Side-chain swaps in a minibinder against an MmcQ/YjbR family protein

The target is an MmcQ/YjbR family DNA-binding protein from Pseudomonadota.

Target sequence: MTSWQVAHELALSLPHAEERDHFGSPSFRVGGKIFAQLSKQSSKHDREAPRALVKLSSADQAALTLSDPETFSLVPSWGQHGWTYIELATADTSMLHDLLWQSWRLVAPRKWIAAHEARNRDFVR

Starting binder sequence: GITAAERKEGERLLRYAKRYIETLFDLSDPKQAALREKAIAVYEKMKAAVEQGDEMWEVYFFLYWAILNDLYDVQWLEAQ

Here is the predicted structure of the unmutated complex.
Amino acid sequence: MTSWQVAHELALSLPHAEERDHFGSPSFRVGGKIFAQLSKQSSKHDREAPRALVKLSSADQAALTLSDPETFSLVPSWGQHGWTYIELATADTSMLHDLLWQSWRLVAPRKWIAAHEARNRDFVR
Amino acid sequence: GITAAERKEGERLLRYAKRYIETLFDLSDPKQAALREKAIAVYEKMKAAVEQGDEMWEVYFFLYWAILNDLYDVQWLEAQ
Repeated sequence: MTSWQVAHELALSLPHAEERDHFGSPSFRVGGKIFAQLSKQSSKHDREAPRALVKLSSADQAALTLSDPETFSLVPSWGQHGWTYIELATADTSMLHDLLWQSWRLVAPRKWIAAHEARNRDFVR
Repeated sequence: GITAAERKEGERLLRYAKRYIETLFDLSDPKQAALREKAIAVYEKMKAAVEQGDEMWEVYFFLYWAILNDLYDVQWLEAQ
């Protein structure tokens, strides 16, 4: 289980992430490209369970939706573009963090991916 | 057909979509003007589907959603 607040914090923690309102819900962008969106924070008007939306490779999307269909589902008519719903009520927080990174890598400018990877090599023996 | 909850959500999303057509596009930029024309066309299809209770409304919403993401990418590139 991952709370809405934790999902929000994880998305903003990624390099160069910027939050922008998108249809009344937070969306998260890098270099002008969206890598994630969250459902609205819970209220009386929001009766649906909180979800994240991320972009995955076709292989990862297929594997996750097959193995854990309660947590992972396709966006109607847009699933072939990698966009995948993640039910936060059943999502492992560490897995969500990894999937946010994968989505970020799929859309971020190459120079920012390279800079991050160079920095990580400096911290890993 | 669509449920009452789906109709309410479609109507909420249409209010945002209409406001975005009115406020987000820089019409002096031909790329943004072309995206706005596409957004208007998709908005009208989504609106008709919601009014008729046609479940295709969600397909039209995601087409619109994708057009707005393209707009934001264009705006970012132009600001660089």

All structures and binding effects here are computed predictions, not laboratory measurements.

Could the binder swap Ala17Trp boost affinity for the target? Prediction: No, it likely binds far worse than the starting design, which remains the reference, meaning the best design so far. Ala17, on helix 1, only grazes target Phe23. With tryptophan there, the binder has no reliable modelled placement, perhaps because the large ring lacks room.

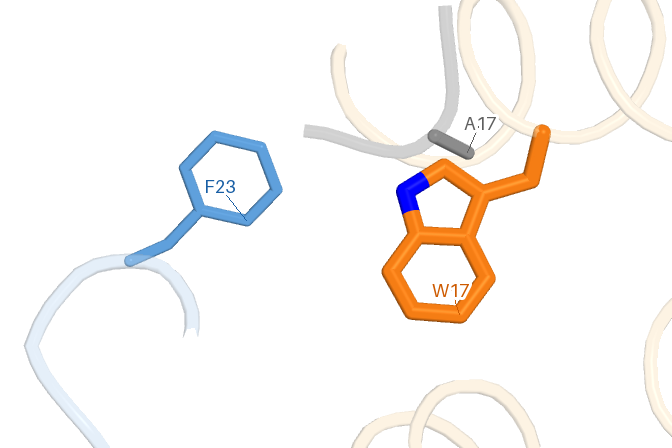
Ala17Trp is shown with target Phe23, the old side chain in gray, the new in orange and the target in blue. In every panel, a dashed line is a polar contact in that particular model; some don't hold up in repeat predictions, and the text doesn't count them.

Does Arg12Lys reduce binding? Prediction: Yes, it reduces it sharply. Arg12, on helix 1, hydrogen bonds to the backbone of target Phe23, despite lying near the like charge of target Lys40. Lysine keeps the charge but yields no convincing complex, suggesting that arginine's reach and hydrogen-bonding geometry matter.

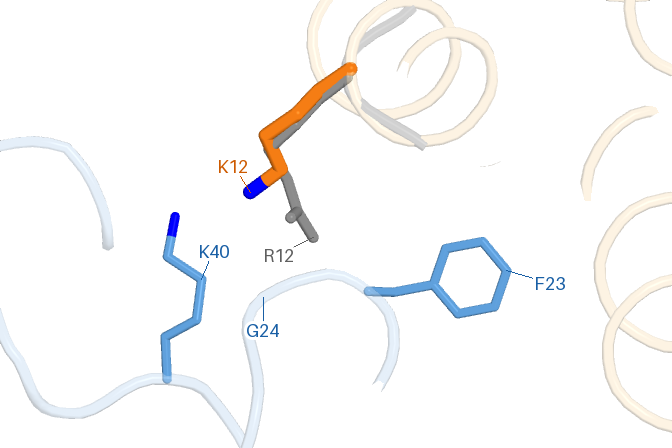
Arg12Lys is overlaid on the reference pose with target Phe23, Gly24 and Lys40.

Is binding enhanced by Tyr72Trp? Prediction: No, it is greatly diminished. Tyr72, on helix 3, rests against target Arg20, His22 and Arg29. Tryptophan is also aromatic, but its wider ring may fit poorly among them, and the variant's placement is uncertain.

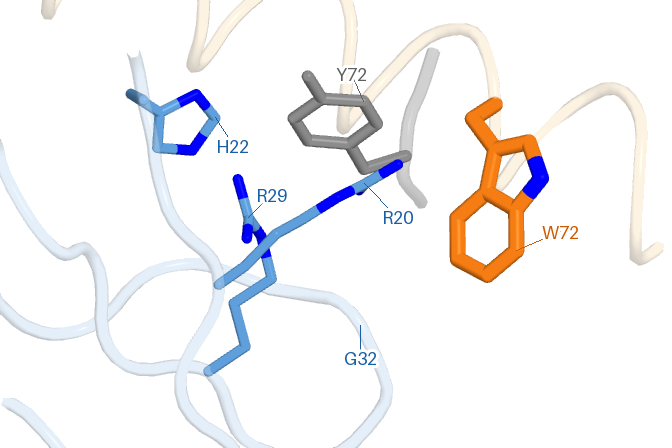
Tyr72Trp is shown with target Arg20, His22, Arg29 and Gly32.

Claim: Leu63Ala/Leu68Ala binds better than the reference. Agree or disagree? Prediction: Disagree; it binds far worse. On helix 3, Leu63 meets target Trp78, while Leu68 covers target His22 and Phe23. No dependable complex emerges with the alanines, which probably offer these rings too little nonpolar surface. The two swaps' effects cannot be separated.

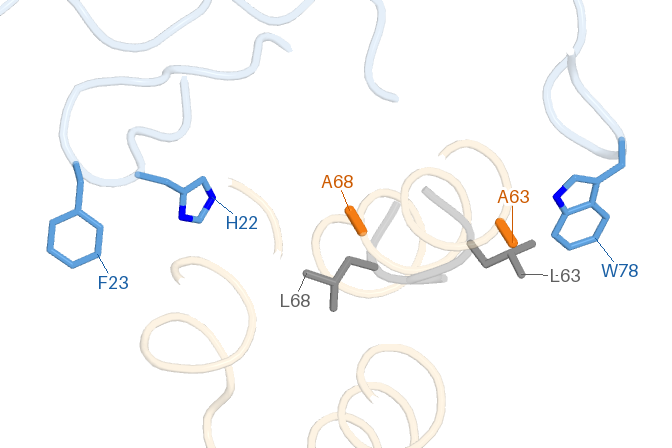
Leu63Ala/Leu68Ala is shown with target His22, Phe23 and Trp78.

Could Phe61Trp strengthen binding? Prediction: No, it likely weakens it greatly. Phe61, on helix 3, is among the binder side chains surrounding target Phe23. A larger ring may crowd that cluster, which would explain why the variant lacks a clear docking position.

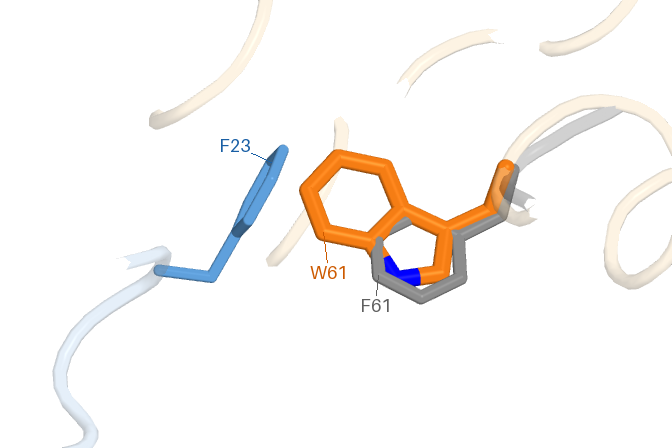
Phe61Trp is overlaid on the reference pose with target Phe23.

Does Asp73Glu reduce binding? Prediction: No, it increases it, and this variant becomes the reference. Either acid at this helix 3 position lies against target Lys33 and forms a salt bridge with it. Glutamate's extra methylene may let the helix settle more comfortably: binder Asp70 now also pairs with target Lys33, and binder Phe62 reaches target Pro76.

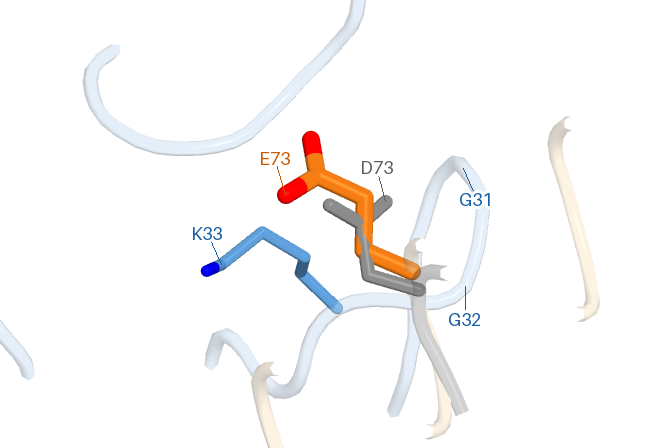
Asp73Glu is shown with target Gly31, Gly32 and Lys33.

Is binding enhanced by Ala17Leu? Prediction: No, it is strongly diminished. Alanine's glancing contact with target Phe23 gives way to an uncertain complex. Leucine is smaller than tryptophan yet fares poorly too, suggesting that this spot on helix 1 has little spare room.

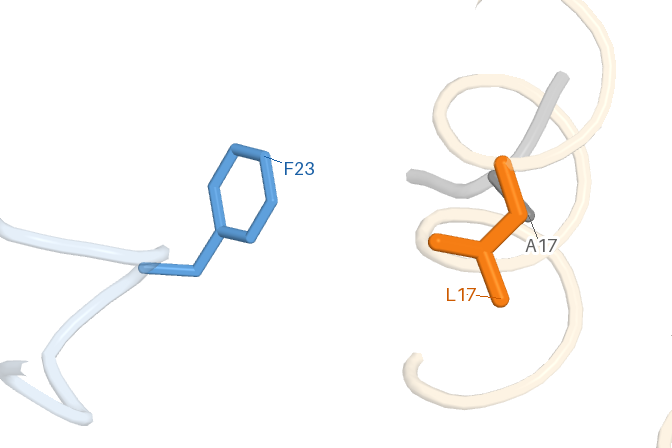
Ala17Leu is shown with target Phe23.

Claim: Tyr64Met/Ala66Val binds better than the reference. Agree or disagree? Prediction: Agree, it binds better, and both helix 3 swaps join Glu73 in the reference. Met64 touches target Phe23 as tyrosine does, and neither Ala66 nor Val66 holds a steady target contact in this comparison. Binder Phe62 gains contact with target Trp78, and binder Asn69 takes over from the binder's Trp65 side chain in hydrogen bonding to target His22. Binder Glu58 and Phe62 leave target Pro76. The helix may be seated differently, but neither swap can be credited alone.

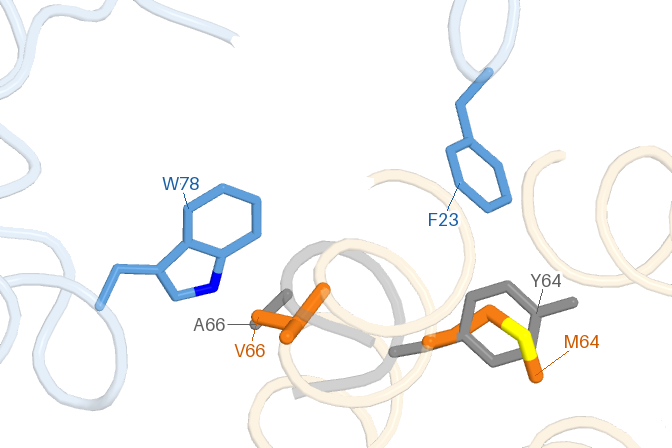
Tyr64Met/Ala66Val is shown with target Phe23 and Trp78.

Could Leu68Met boost affinity? Prediction: No, it likely cuts it sharply. Leu68 sits against target His22 and Phe23, whereas methionine leaves the complex poorly defined. Both are nonpolar, so leucine's branched, less flexible shape may be what suits these rings.

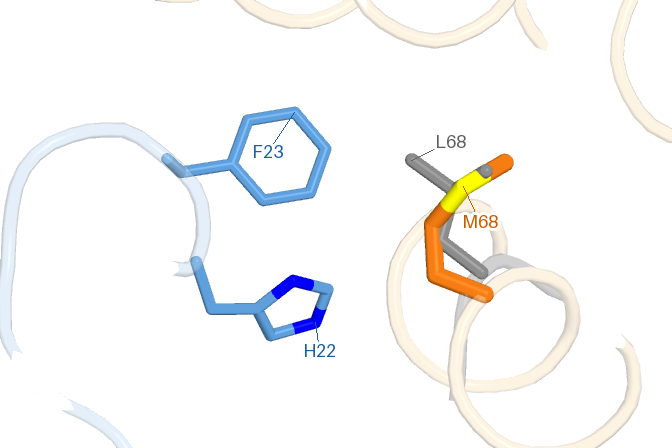
Leu68Met is overlaid on the reference pose with target His22 and Phe23.

Does Glu73Pro reduce binding? Prediction: Yes, it reduces it severely. Glu73 touches target Gly32 and forms a salt bridge with target Lys33. Proline removes the charge and tends to disrupt helices, and either effect could explain the absence of a credible bound arrangement.

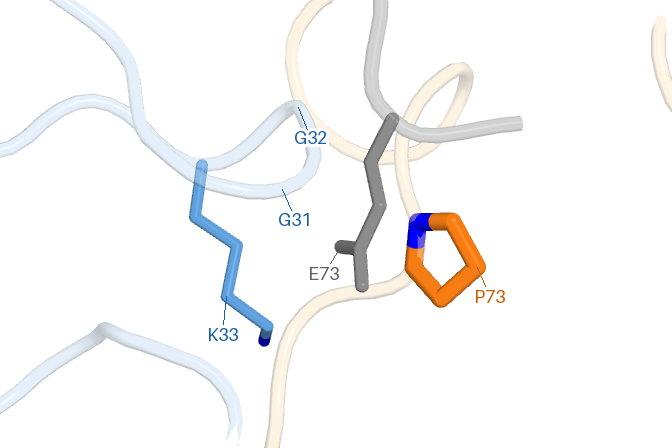
Glu73Pro is overlaid on the reference pose with target Gly31, Gly32 and Lys33.

Is binding enhanced by Phe62Trp/Trp65Tyr? Prediction: No, it is greatly diminished. On helix 3, Phe62 contacts target Trp78 and His81. Trp65 nestles among target His22, Phe23, Ile34, Leu53 and Trp83 and hydrogen bonds to target Gln37. The variant cannot be placed reliably. Tyrosine may underfill that pocket, or the new tryptophan may crowd its neighbors.

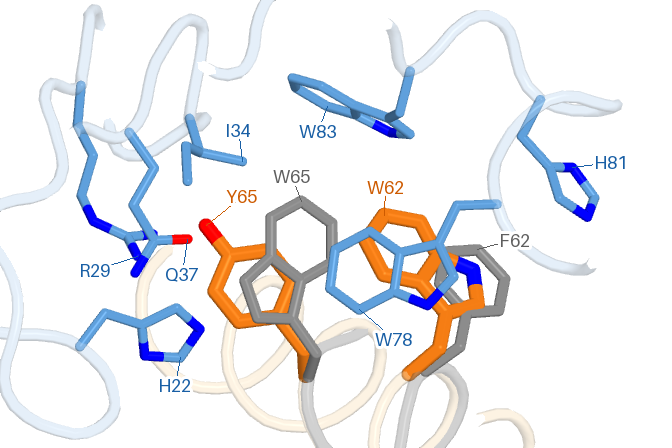
Phe62Trp/Trp65Tyr is overlaid on the reference pose with target His22, Arg29, Ile34, Gln37, Trp78, His81 and Trp83.

Claim: Leu13Phe/Glu73Lys binds better than the reference. Agree or disagree? Prediction: Disagree; it binds much worse. Leu13, on helix 1, touches target Phe23, and Glu73 pairs with target Lys33. The variant has no trustworthy placement. Repulsion between the lysines is a plausible cause, though added bulk at binder position 13 may also contribute.

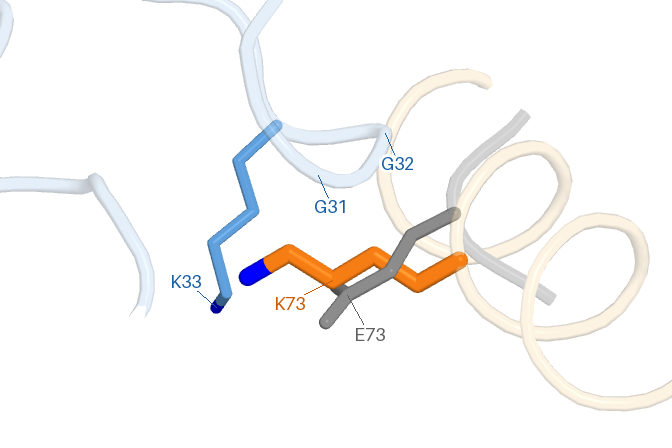
Glu73Lys is overlaid on the reference pose with target Gly31, Gly32 and Lys33.

Could Phe62Val/Tyr72Ile strengthen binding? Prediction: No, it likely weakens it greatly. Phe62 lies against target Trp78 and His81, and Tyr72 against target Arg20, His22 and Arg29. Smaller, beta-branched side chains probably cannot cover the same surfaces, and they favor helices less. Either swap could account for the unresolved complex.

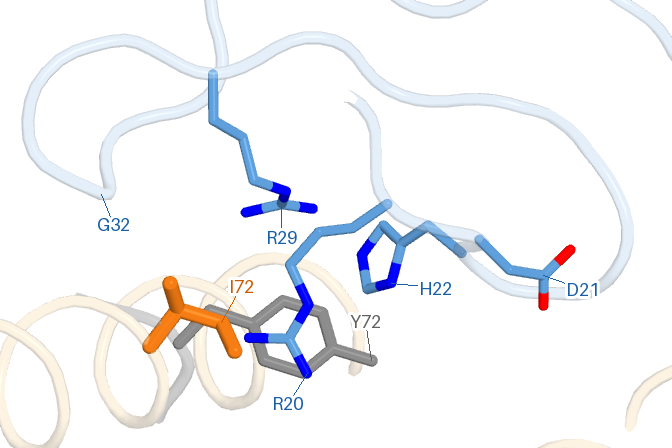
Tyr72Ile is overlaid on the reference pose with target Arg20, Asp21, His22, Arg29 and Gly32.

Does Val59Leu reduce binding? Prediction: No, binding holds about level, and the reference keeps valine. Both side chains, early in helix 3, touch Ser77 in a target loop, so leucine's extra carbon appears to add little.

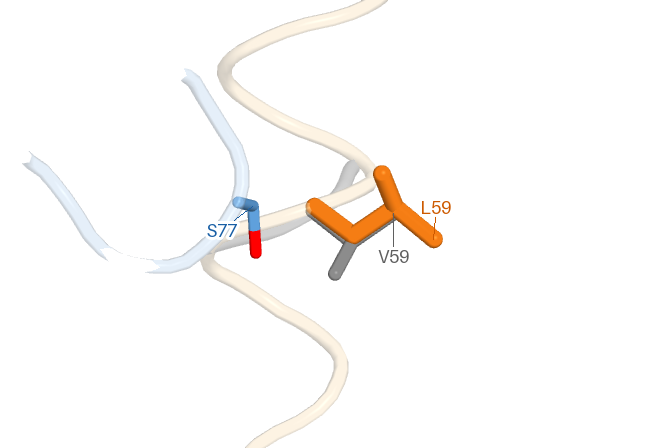
Val59Leu is shown with target Ser77.

Is binding enhanced by Arg12Leu? Prediction: No, it is sharply diminished. Leucine removes the like charge near target Lys40, but its side chain cannot hydrogen bond to the backbone of target Phe23, and no clear complex results. Alongside the lysine variant, this suggests that arginine's bond outweighs any repulsion.

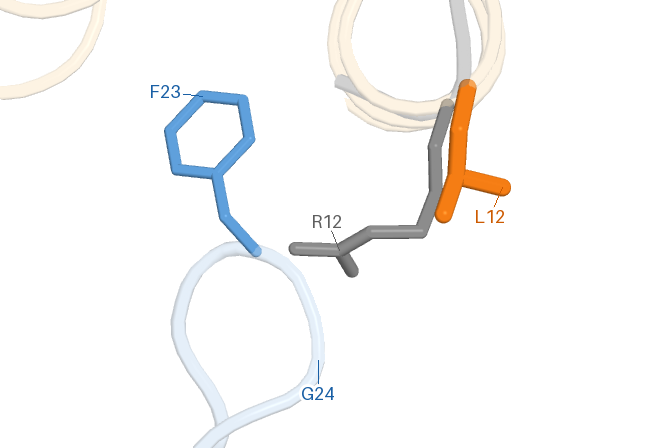
Arg12Leu is overlaid on the reference pose with target Phe23 and Gly24.

Claim: Tyr72Met binds better than the reference. Agree or disagree? Prediction: Disagree; it binds far worse. Tyrosine offers target Arg20, His22 and Arg29 a flat ring with a polar tip. Methionine has neither feature and leaves the docking uncertain. Since tryptophan also fares poorly, the site seems to prefer tyrosine's particular size and shape.

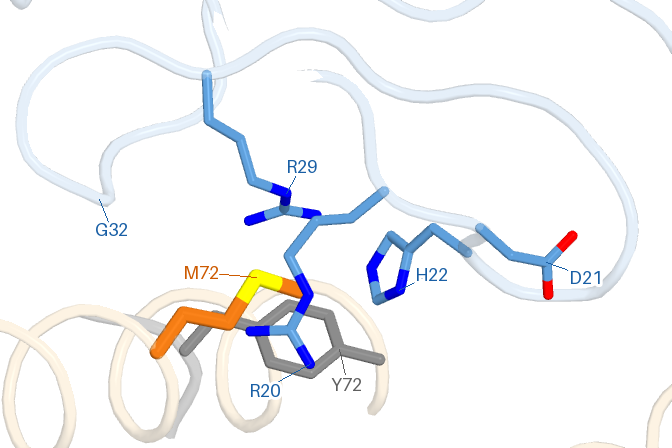
Tyr72Met is overlaid on the reference pose with target Arg20, Asp21, His22, Arg29 and Gly32.

Could Leu63Glu boost affinity? Prediction: Yes, it likely boosts binding, and the swap is kept. In the reference, Leu63 no longer touches the target consistently, whereas Glu63 lies against target Trp78. Its methylenes may rest on the ring while its charged tip stays in water. Binder Ala17 gains contact with target Phe23, and binder Glu58 and Val59 with target Pro76. Meanwhile, binder Phe62 leaves target Trp78 and binder Asn69 leaves target His22, so the benefit may reflect a broader shift.

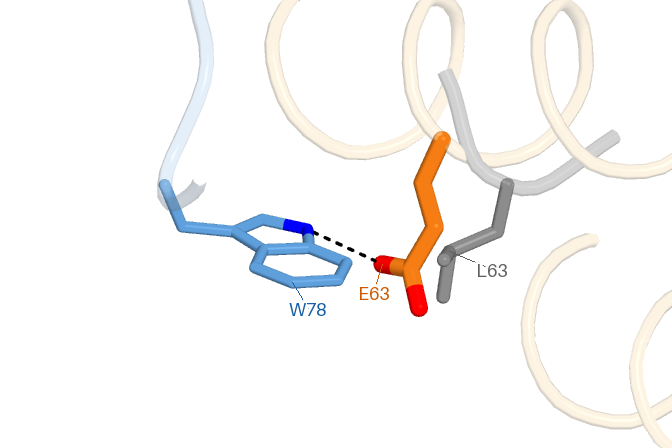
Leu63Glu is shown with target Trp78.

The best design overall carries Leu63Glu/Tyr64Met/Ala66Val/Asp73Glu. It is predicted to bind far better than the start, with a confidently modelled interface.

Final binder sequence: GITAAERKEGERLLRYAKRYIETLFDLSDPKQAALREKAIAVYEKMKAAVEQGDEMWEVYFFEMWVILNDLYEVQWLEAQ

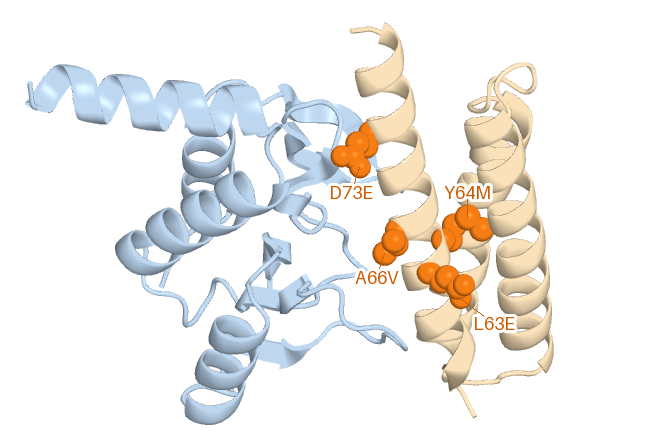
The whole final complex shows the target in pale blue, the binder in pale orange and the side chains changed from the start as orange spheres.

For this target, the predictions favor a close fit around its loop residue Phe23, supplied by binder Leu13, Tyr16, Phe61, Leu68 and a small Ala17, with binder Arg12 and Tyr20 hydrogen bonding to its backbone. On helix 3, they favor keeping Trp65 in the pocket by target Ile34, Leu53 and Trp83, Phe62 against target Val75 and Trp83, and Tyr72 against target His22 and Arg29. Binder positions 62 and 65 are varied only in double swaps, and binder Trp76, which covers target Gly31, Gly32, Pro109 and Trp112, is untested.

The predictions also favor glutamate at binder position 73, joining Asp70 opposite target Lys33, and at binder position 63 beside target Trp78. The binder's Met64 and Val66 are favored as a pair, while its position 59 accepts valine or leucine. The changes to avoid, by these predictions, are added bulk at binder positions 17 and 61, loss of the acid at 73, and replacement of Arg12, Leu68 or Tyr72, even by chemically similar residues.